The target was a DUF1871 family protein from Clostridium; the chain shown may be one domain of it. The binder was a 93-residue helical minibinder.

Target sequence: MEDRNGRINLIKVQKIINDWDPIGLMKHAPDDEYESEIIQIIHKLLDTDTVEELAKIIRDIFVQAFGEDMFCKTIEECMVVARNIMK

Starting binder sequence: MSPRDVLLERLRVLFALNPELYEMRDEYLDLAEKAKSPKDVKALRQAVRELFKEAREIIKEYAEDEELVKEIREAMIEIFESLLKFAEEVKNQ

Predicted starting complex, target first:
Amino acid sequence: MEDRNGRINLIKVQKIINDWDPIGLMKHAPDDEYESEIIQIIHKLLDTDTVEELAKIIRDIFVQAFGEDMFCKTIEECMVVARNIMK
Amino acid sequence: MSPRDVLLERLRVLFALNPELYEMRDEYLDLAEKAKSPKDVKALRQAVRELFKEAREIIKEYAEDEELVKEIREAMIEIFESLLKFAEEVKNQ
């Protein structure tokens, strides 16, 4: 991880989160809607060892940003996203 | 009604439900009135996300008033939806 952490692909995480569109009130969120959340995920990823850890981090980041009223994804759904990010 | 007009109406509803936030009202309505570019709308989206954090604190404070909590939540969802429609309109100009 250390020798490649500067190469963690922002484009990959951005694509995964934007395709996921977890708030989903319209067919398409703007490309920059989740920029802050994506940056936070990438920052945390360097210290994250497991899919389960990353899934909880993702959930917490989106709950903090949007609240439980708008962010309704389950931890299991966050696990799918986390697995895709850590592949 | 235009997406901007819907957004303004929904913002007014949220502030009417939350008198504790009323000092912020003119600032948010002004931002929505004046937003013309995609950059303006991006700033507006960020501001609304901060407003929603404040509204969620009111929900926690008045949790026993189920009708009020429901109305605040509905207004927040409607604001966010109208804001995304407004963002789409501005991008297509």

Both the structures and the outcomes below were computed, not measured: each sequence change was judged by how a structure prediction model rated the resulting interface.

In the starting model, helices 3 and 4 of the binder covered a target surface with two characters. One part was acidic, with Asp32, Glu33, Glu35, Glu37 and Asp69. The other was largely nonpolar, with Ile23, Leu25, Met26, Pro30, Phe66 and Met70. Binder helix 3 supplied Lys42, Arg45, Arg49, Phe52 and Arg56. Binder helix 4 supplied Arg73, Ile77, Phe80, Leu84 and Lys85. Each step below was compared with the baseline, the best design up to that point.

### Step 1: R49Y, F52M, E81P

On helix 3, Arg49 paired with target Glu37, hydrogen-bonded to the backbone of Glu33 and lay against Phe66, while Phe52 rested on Met70. On helix 4, Glu81 only grazed Leu25 and Met26. The triple mutant scored below the baseline, which was kept. The model settled on no reliable placement for the new side chains. Loss of the positive charge facing Glu37 probably contributed, but the three effects cannot be separated.

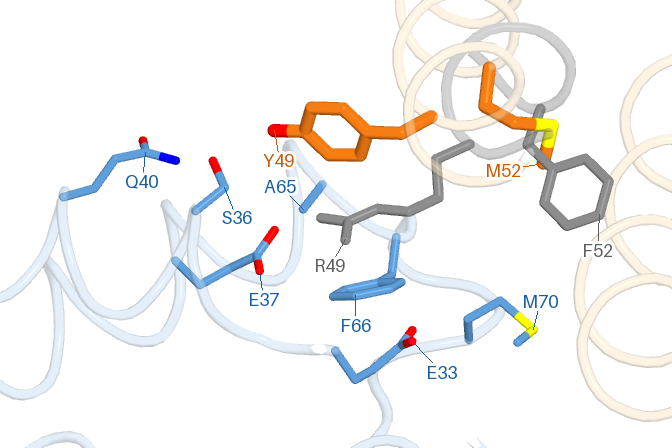
Close-up of R49Y and F52M near target residues Glu33, Glu37, Phe66 and Met70, with the old side chain in gray, the new one in orange and the target's residues in blue. In every panel, a dashed line is a polar contact in that particular model; some don't hold up in repeat predictions, and the text doesn't count them.

### Step 2: M76A

Met76, on helix 4, made only marginal contact with target Met70. The mutation shortened this side chain to a single methyl group. The variant scored below the baseline and was not carried forward. Ala76 had no dependable modelled position, and so slight an original contact does not explain the drop.

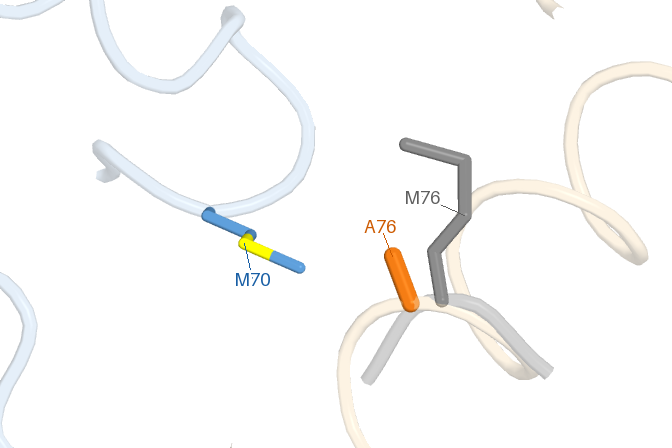
Close-up of M76A beside target Met70, with the variant laid onto the earlier design's pose.

### Step 3: F80Y, L84A, E88F

Three helix 4 positions changed together. Phe80 sat among Ile23, Leu25, Glu33, Phe66 and Met70 of the target, Leu84 touched Met26 and Pro30, and Glu88 scarcely reached Met26. The combination scored above the baseline and replaced it. Tyr80 kept Phe66 and Met70 and added a hydrogen bond to the backbone of Ala65. Ala84 now met His28 and Ala29, and Phe88 lay on Pro30. A nonpolar ring probably suited Pro30 better than a charged glutamate, though no single mutation can be credited.

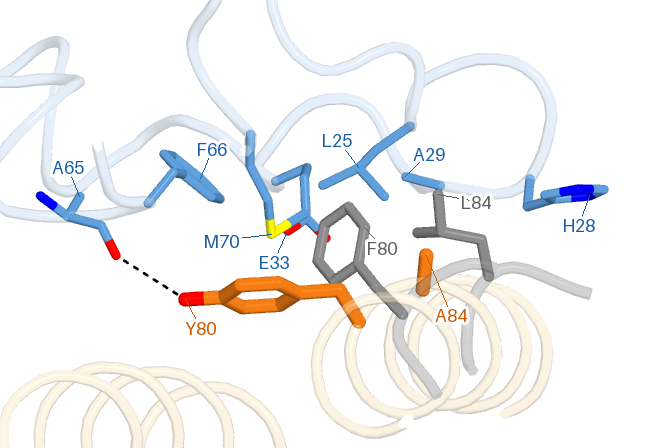
Close-up of F80Y and L84A near target residues His28, Ala29, Ala65, Phe66 and Met70.

### Step 4: R49Y

In the new baseline, Arg49 formed salt bridges with both Glu33 and Glu37, besides its backbone hydrogen bond and its contact with Phe66. Here tyrosine replaced it alone. The variant scored far below the baseline, which stood. No trustworthy pose emerged for Tyr49. Tyrosine carries no positive charge to offset the two glutamates, the likeliest reason for the loss.

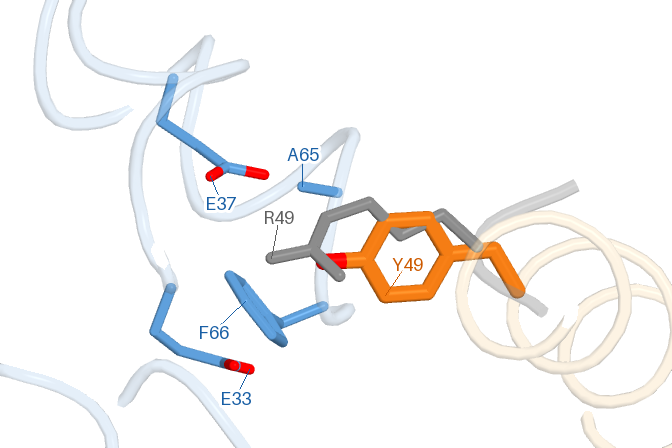
Close-up of R49Y near target residues Glu33, Glu37, Ala65 and Phe66.

### Step 5: Q46E, R73K

Gln46, on helix 3, had no steady contact with the target. Arg73, near the start of helix 4, paired with Asp69 and lay against it. The double mutant scored above the baseline and became the new one. Glu46 gained a hydrogen bond to Ser36, while Lys73 preserved both contacts with Asp69, as expected of another positively charged residue. The new bond may have helped, but the pair was tested only together.

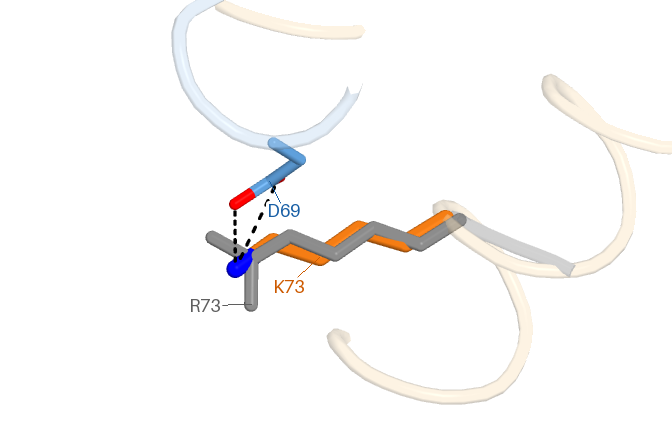
Close-up of R73K beside target Asp69.

### Step 6: K85H

Lys85, on helix 4, rested against target His28. Histidine is shorter and usually carries less positive charge. The variant scored below the baseline and was set aside. His85 still touched His28, but neighboring Ala84 lost its own contact with that residue, which may account for part of the decline.

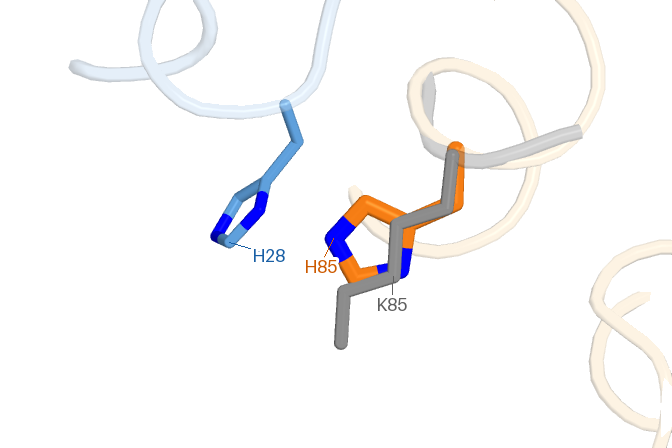
Close-up of K85H beside target His28.

### Step 7: M76I

Met76 no longer had any lasting contact with the target in this baseline. The mutation exchanged its flexible chain for a branched one of similar hydrophobicity. The result scored far below the baseline, which remained in place. Ile76 could not be placed with confidence, and the contacts offer no explanation for so large a loss.

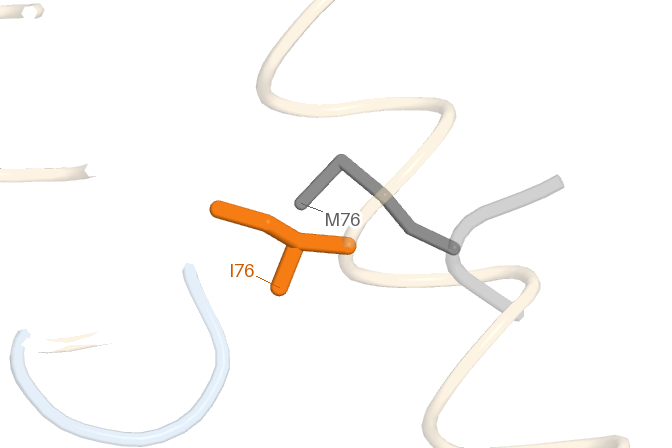
Close-up of M76I on binder helix 4, with no target residue near enough to be drawn.

### Step 8: P3K, K85H

Pro3, on helix 1, lay away from the interface, whereas Lys85 touched His28. The pair scored far below the baseline, so neither mutation was retained. Neither new residue had a reliable position. K85H had scored lower by itself in step 6, but how much P3K added is unknown.

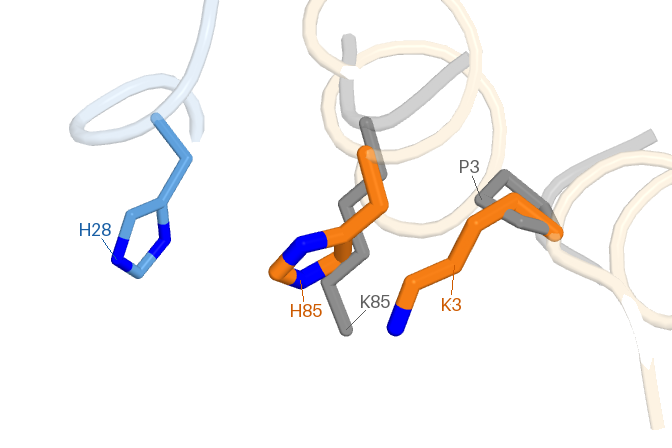
Close-up of K85H and P3K, with target His28 drawn.

### Step 9: R49I, Y80W, K91F

Arg49 held Glu33 and Glu37, Tyr80 joined the backbone of Ala65 and covered Phe66 and Met70, and Lys91, near the end of helix 4, touched Pro30 and paired with Asp31. Changed together, they scored far below the baseline, which was unchanged. The predicted interface was no longer well defined. Two positive charges facing acidic residues had gone, a probable cause; the part played by tryptophan cannot be isolated.

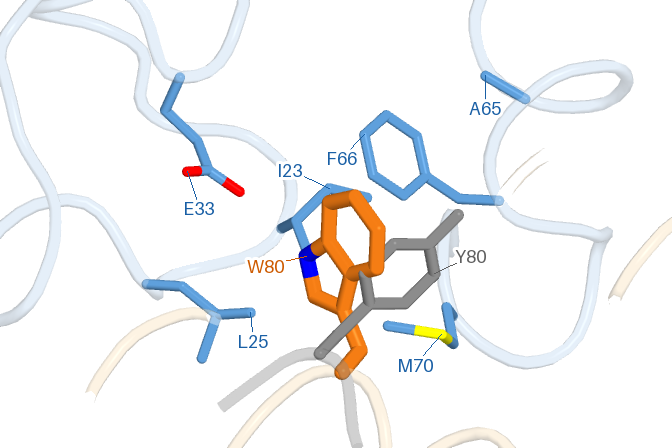
Close-up of Y80W near target residues Leu25, Ala65, Phe66 and Met70.

### Step 10: R49H, I77V, A84N

Besides Arg49 with its glutamate contacts, this step altered two helix 4 residues: Ile77, which lay on Met70, and Ala84, which met His28 and Ala29. The triple mutant scored far below the baseline and was dropped. None of the new side chains had a confident placement. Histidine, mostly uncharged near neutral pH, is a weaker partner for glutamates than arginine, which may explain some of the loss.

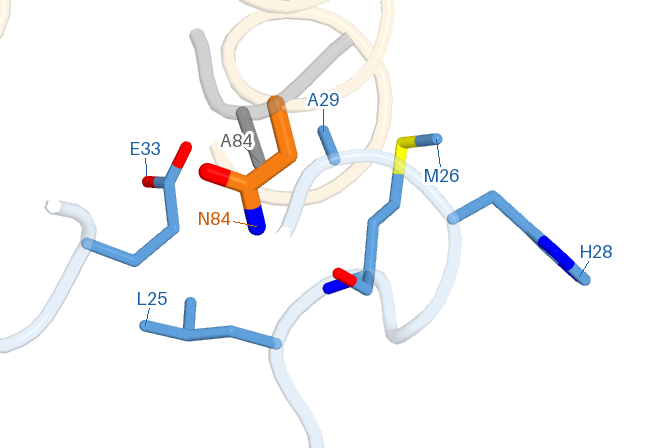
Close-up of A84N near target residues His28 and Ala29.

### Step 11: K53E, K73F

Lys53, on helix 3, rested on target Gln64, and Lys73 paired with Asp69. Both mutations removed a positive charge, and one introduced a negative charge. The double mutant scored far below the baseline, leaving it in force. The new contacts could not be read reliably. Phenylalanine cannot form a salt bridge with Asp69, a plausible contributor, though the two changes were not separated.

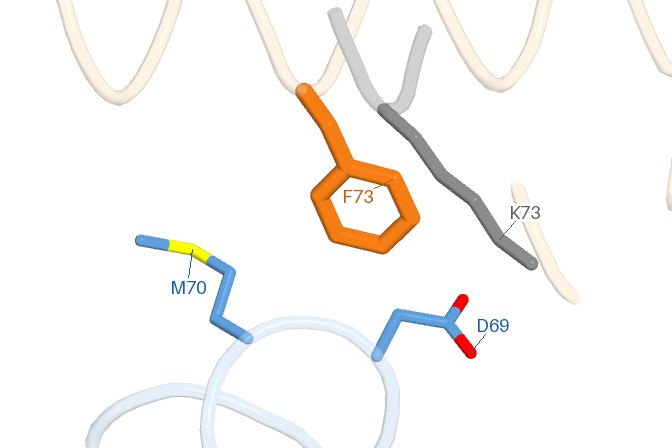
Close-up of K73F near target residues Asp69 and Met70.

### Step 12: E23A

Glu23, on helix 2, had no steady contact with the target, and the mutation removed its charge. The variant scored below the baseline and was not adopted. Ala23 also stayed clear of the target, while Lys91 picked up a salt bridge with Asp32. That gain did not bring a better result, and the contacts leave the decline unexplained.

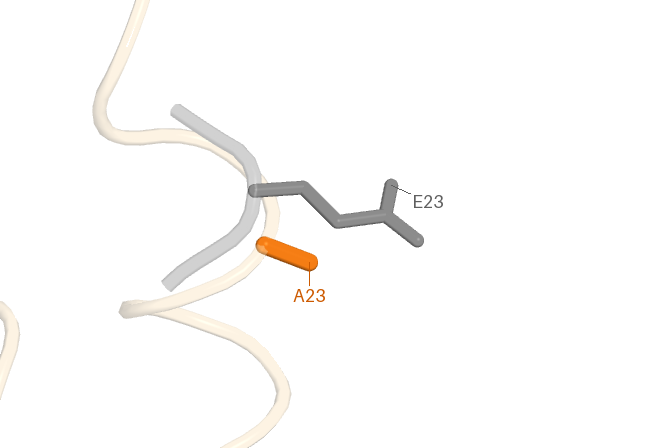
Close-up of E23A on binder helix 2, with no target residue near enough to be drawn.

### Step 13: K53I, A87H

Lys53 lay against Gln64, and Ala87, on helix 4, against Pro30. Isoleucine and histidine took their places. The pair scored far below the baseline, which carried on. Neither substitute was confidently positioned. The larger histidine may have fitted poorly where alanine had met Pro30, but the loss of Lys53 could equally be responsible.

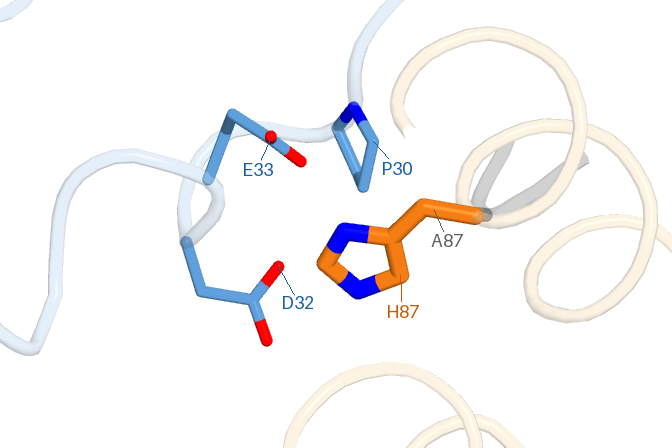
Close-up of A87H near target residues Pro30, Asp32 and Glu33.

### Step 14: R49E

Arg49 was again the only residue altered, this time to one of opposite charge, with Glu33 and Glu37 still its partners. The variant scored far below the baseline and was discarded. Glu49 had no dependable pose. Like charges repel, so a glutamate facing two others is a likely reason.

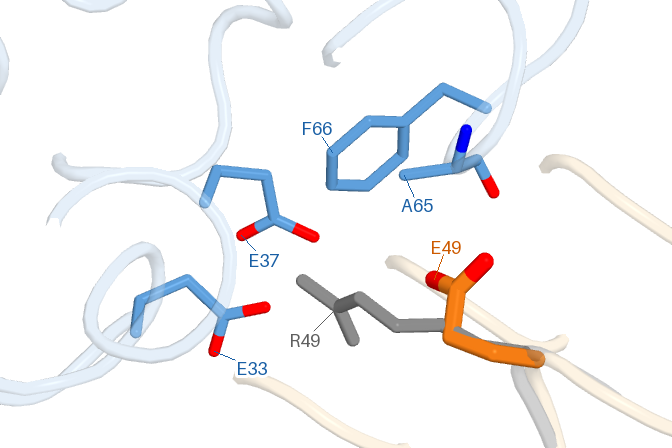
Close-up of R49E near target residues Glu33, Glu37 and Phe66, with the variant laid onto the earlier design's pose.

### Step 15: I77L

Ile77, on helix 4, lay on target Met70. Leucine has the same size and a similar nonpolar character. The variant scored level with the baseline, which was retained. Leu77 touched Met70 only lightly, suggesting that this contact mattered little to the prediction.

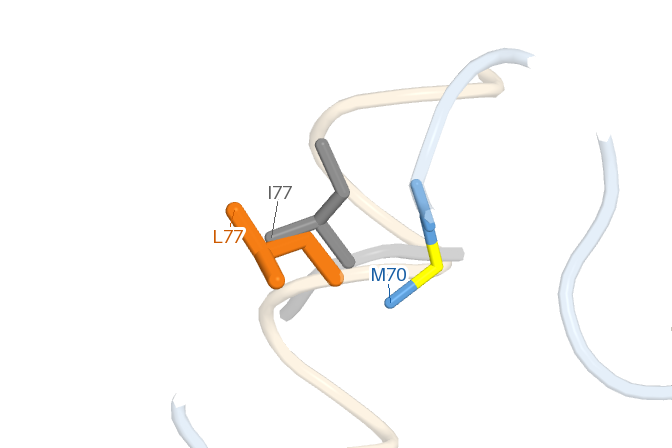
Close-up of I77L beside target Met70.

### Step 16: R45K, F88M, K91Q

Arg45, on helix 3, paired with Asp32 and Glu33; Phe88 covered Pro30; Lys91 touched Pro30 and paired with Asp31. Altered as a set, they scored far below the baseline, so all three reverted. The new side chains lacked reliable placements. Gln91 could not replace the salt bridge to Asp31, a possible factor among three.

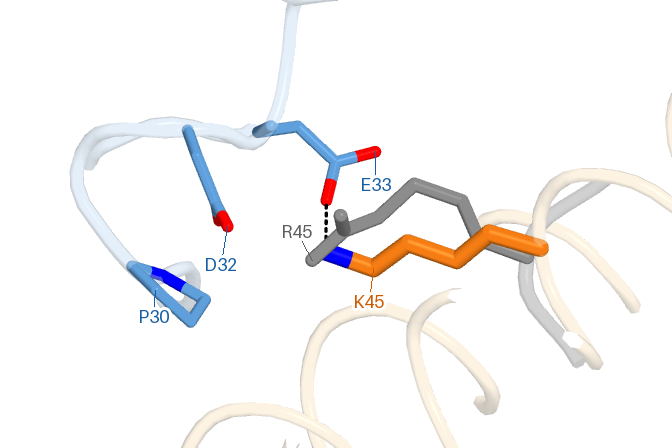
Close-up of R45K near target residues Pro30, Asp32 and Glu33.

### Step 17: A84M

Ala84 met His28 and Ala29 through its small side chain. Methionine was far longer. The variant scored below the baseline, which was kept. Met84 reached Met26, Pro30 and Glu33 instead, Arg45 shifted from Glu33 to Pro30, and Ile77 lost Met70. The bulkier side chain probably disturbed its surroundings, outweighing the contacts it gained.

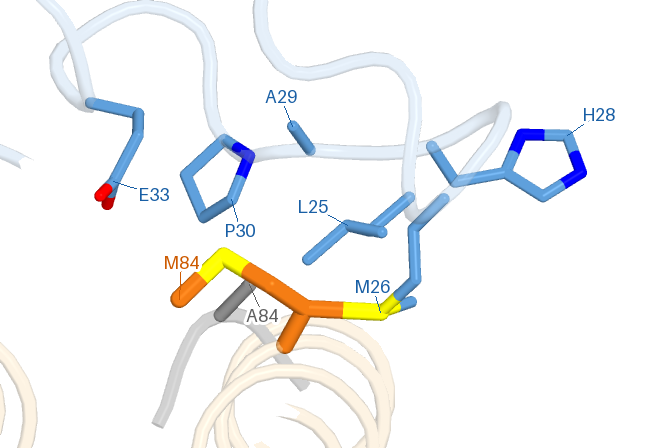
Close-up of A84M near target residues Met26, His28, Ala29, Pro30 and Glu33.

### Step 18: I77P

Ile77 still lay on Met70. Proline, which often disrupts helices, replaced it within helix 4. The variant scored far above the baseline and succeeded it. Pro77 kept the contact with Met70, and nearby Glu81 gained both packing and a hydrogen bond with His28. Those gains may have contributed, but they seem too modest to explain the whole improvement.

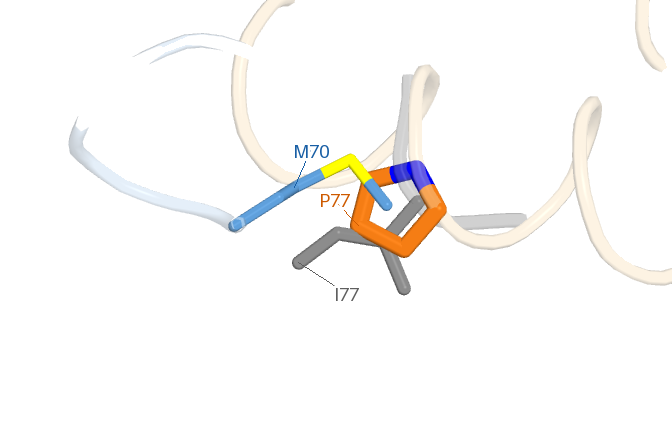
Close-up of I77P beside target Met70.

### Step 19: I58V, M76I, K85H

Ile58, on helix 3, and Met76 had no steady target contacts, while Lys85 rested on His28. The triple mutant scored far below the baseline, which was left as it stood. Ile76 now reached Met70, but His85 hardly met His28, Arg49 lost its salt bridge with Glu33, and Lys73 no longer lay against Asp69. Weaker charge pairing is a likely part of the cause.

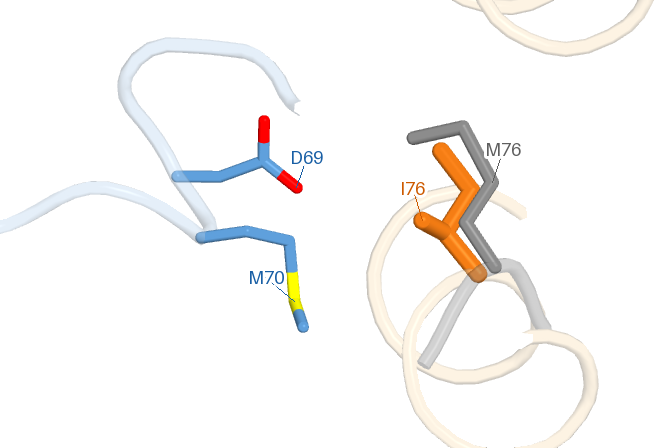
Close-up of M76I near target residues Asp69 and Met70.

### Final design and lessons

The best design was the one from step 18, carrying F80Y, L84A, E88F, Q46E, R73K and I77P. It scored far above the start, and its modelled interface was confident.

Final binder sequence: MSPRDVLLERLRVLFALNPELYEMRDEYLDLAEKAKSPKDVKALREAVRELFKEAREIIKEYAEDEELVKEIKEAMPEIYESLAKFAFEVKNQ

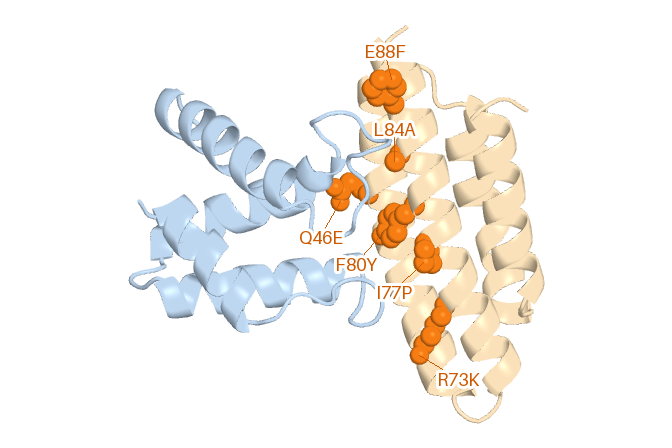
The whole final complex, with the target in pale blue, the binder in pale orange and the side chains that differ from the start as orange spheres.

The predictions favored a binder that answers this target's acidic surface with positive charge. Position 49 gave the clearest lesson: arginine faced Glu33 and Glu37, and tyrosine or glutamate there, each tested alone, scored far lower. Isoleucine and histidine also accompanied large losses, but in combinations. Position 73 appears to need a positive residue for Asp69; lysine kept that contact. Arg45 and Lys91 faced acidic residues too, though their replacements were never tested alone.

Around His28, Ala29 and Pro30, the predictions favored a small residue at 84, since methionine alone scored lower, and lysine rather than histidine at 85. Phenylalanine at 88 and tyrosine at 80 belonged to a successful set, so their separate values remain uncertain.

Position 77 favored proline, while leucine matched isoleucine. This is a result for one site, not a general license to put proline in helices. Met76 was best left alone, as alanine and isoleucine each scored lower, for reasons the contacts do not show.

What to avoid, on these predictions, is removing or reversing the charge at 49, enlarging residue 84, or assuming that positions without target contact, such as Glu23, are free to change.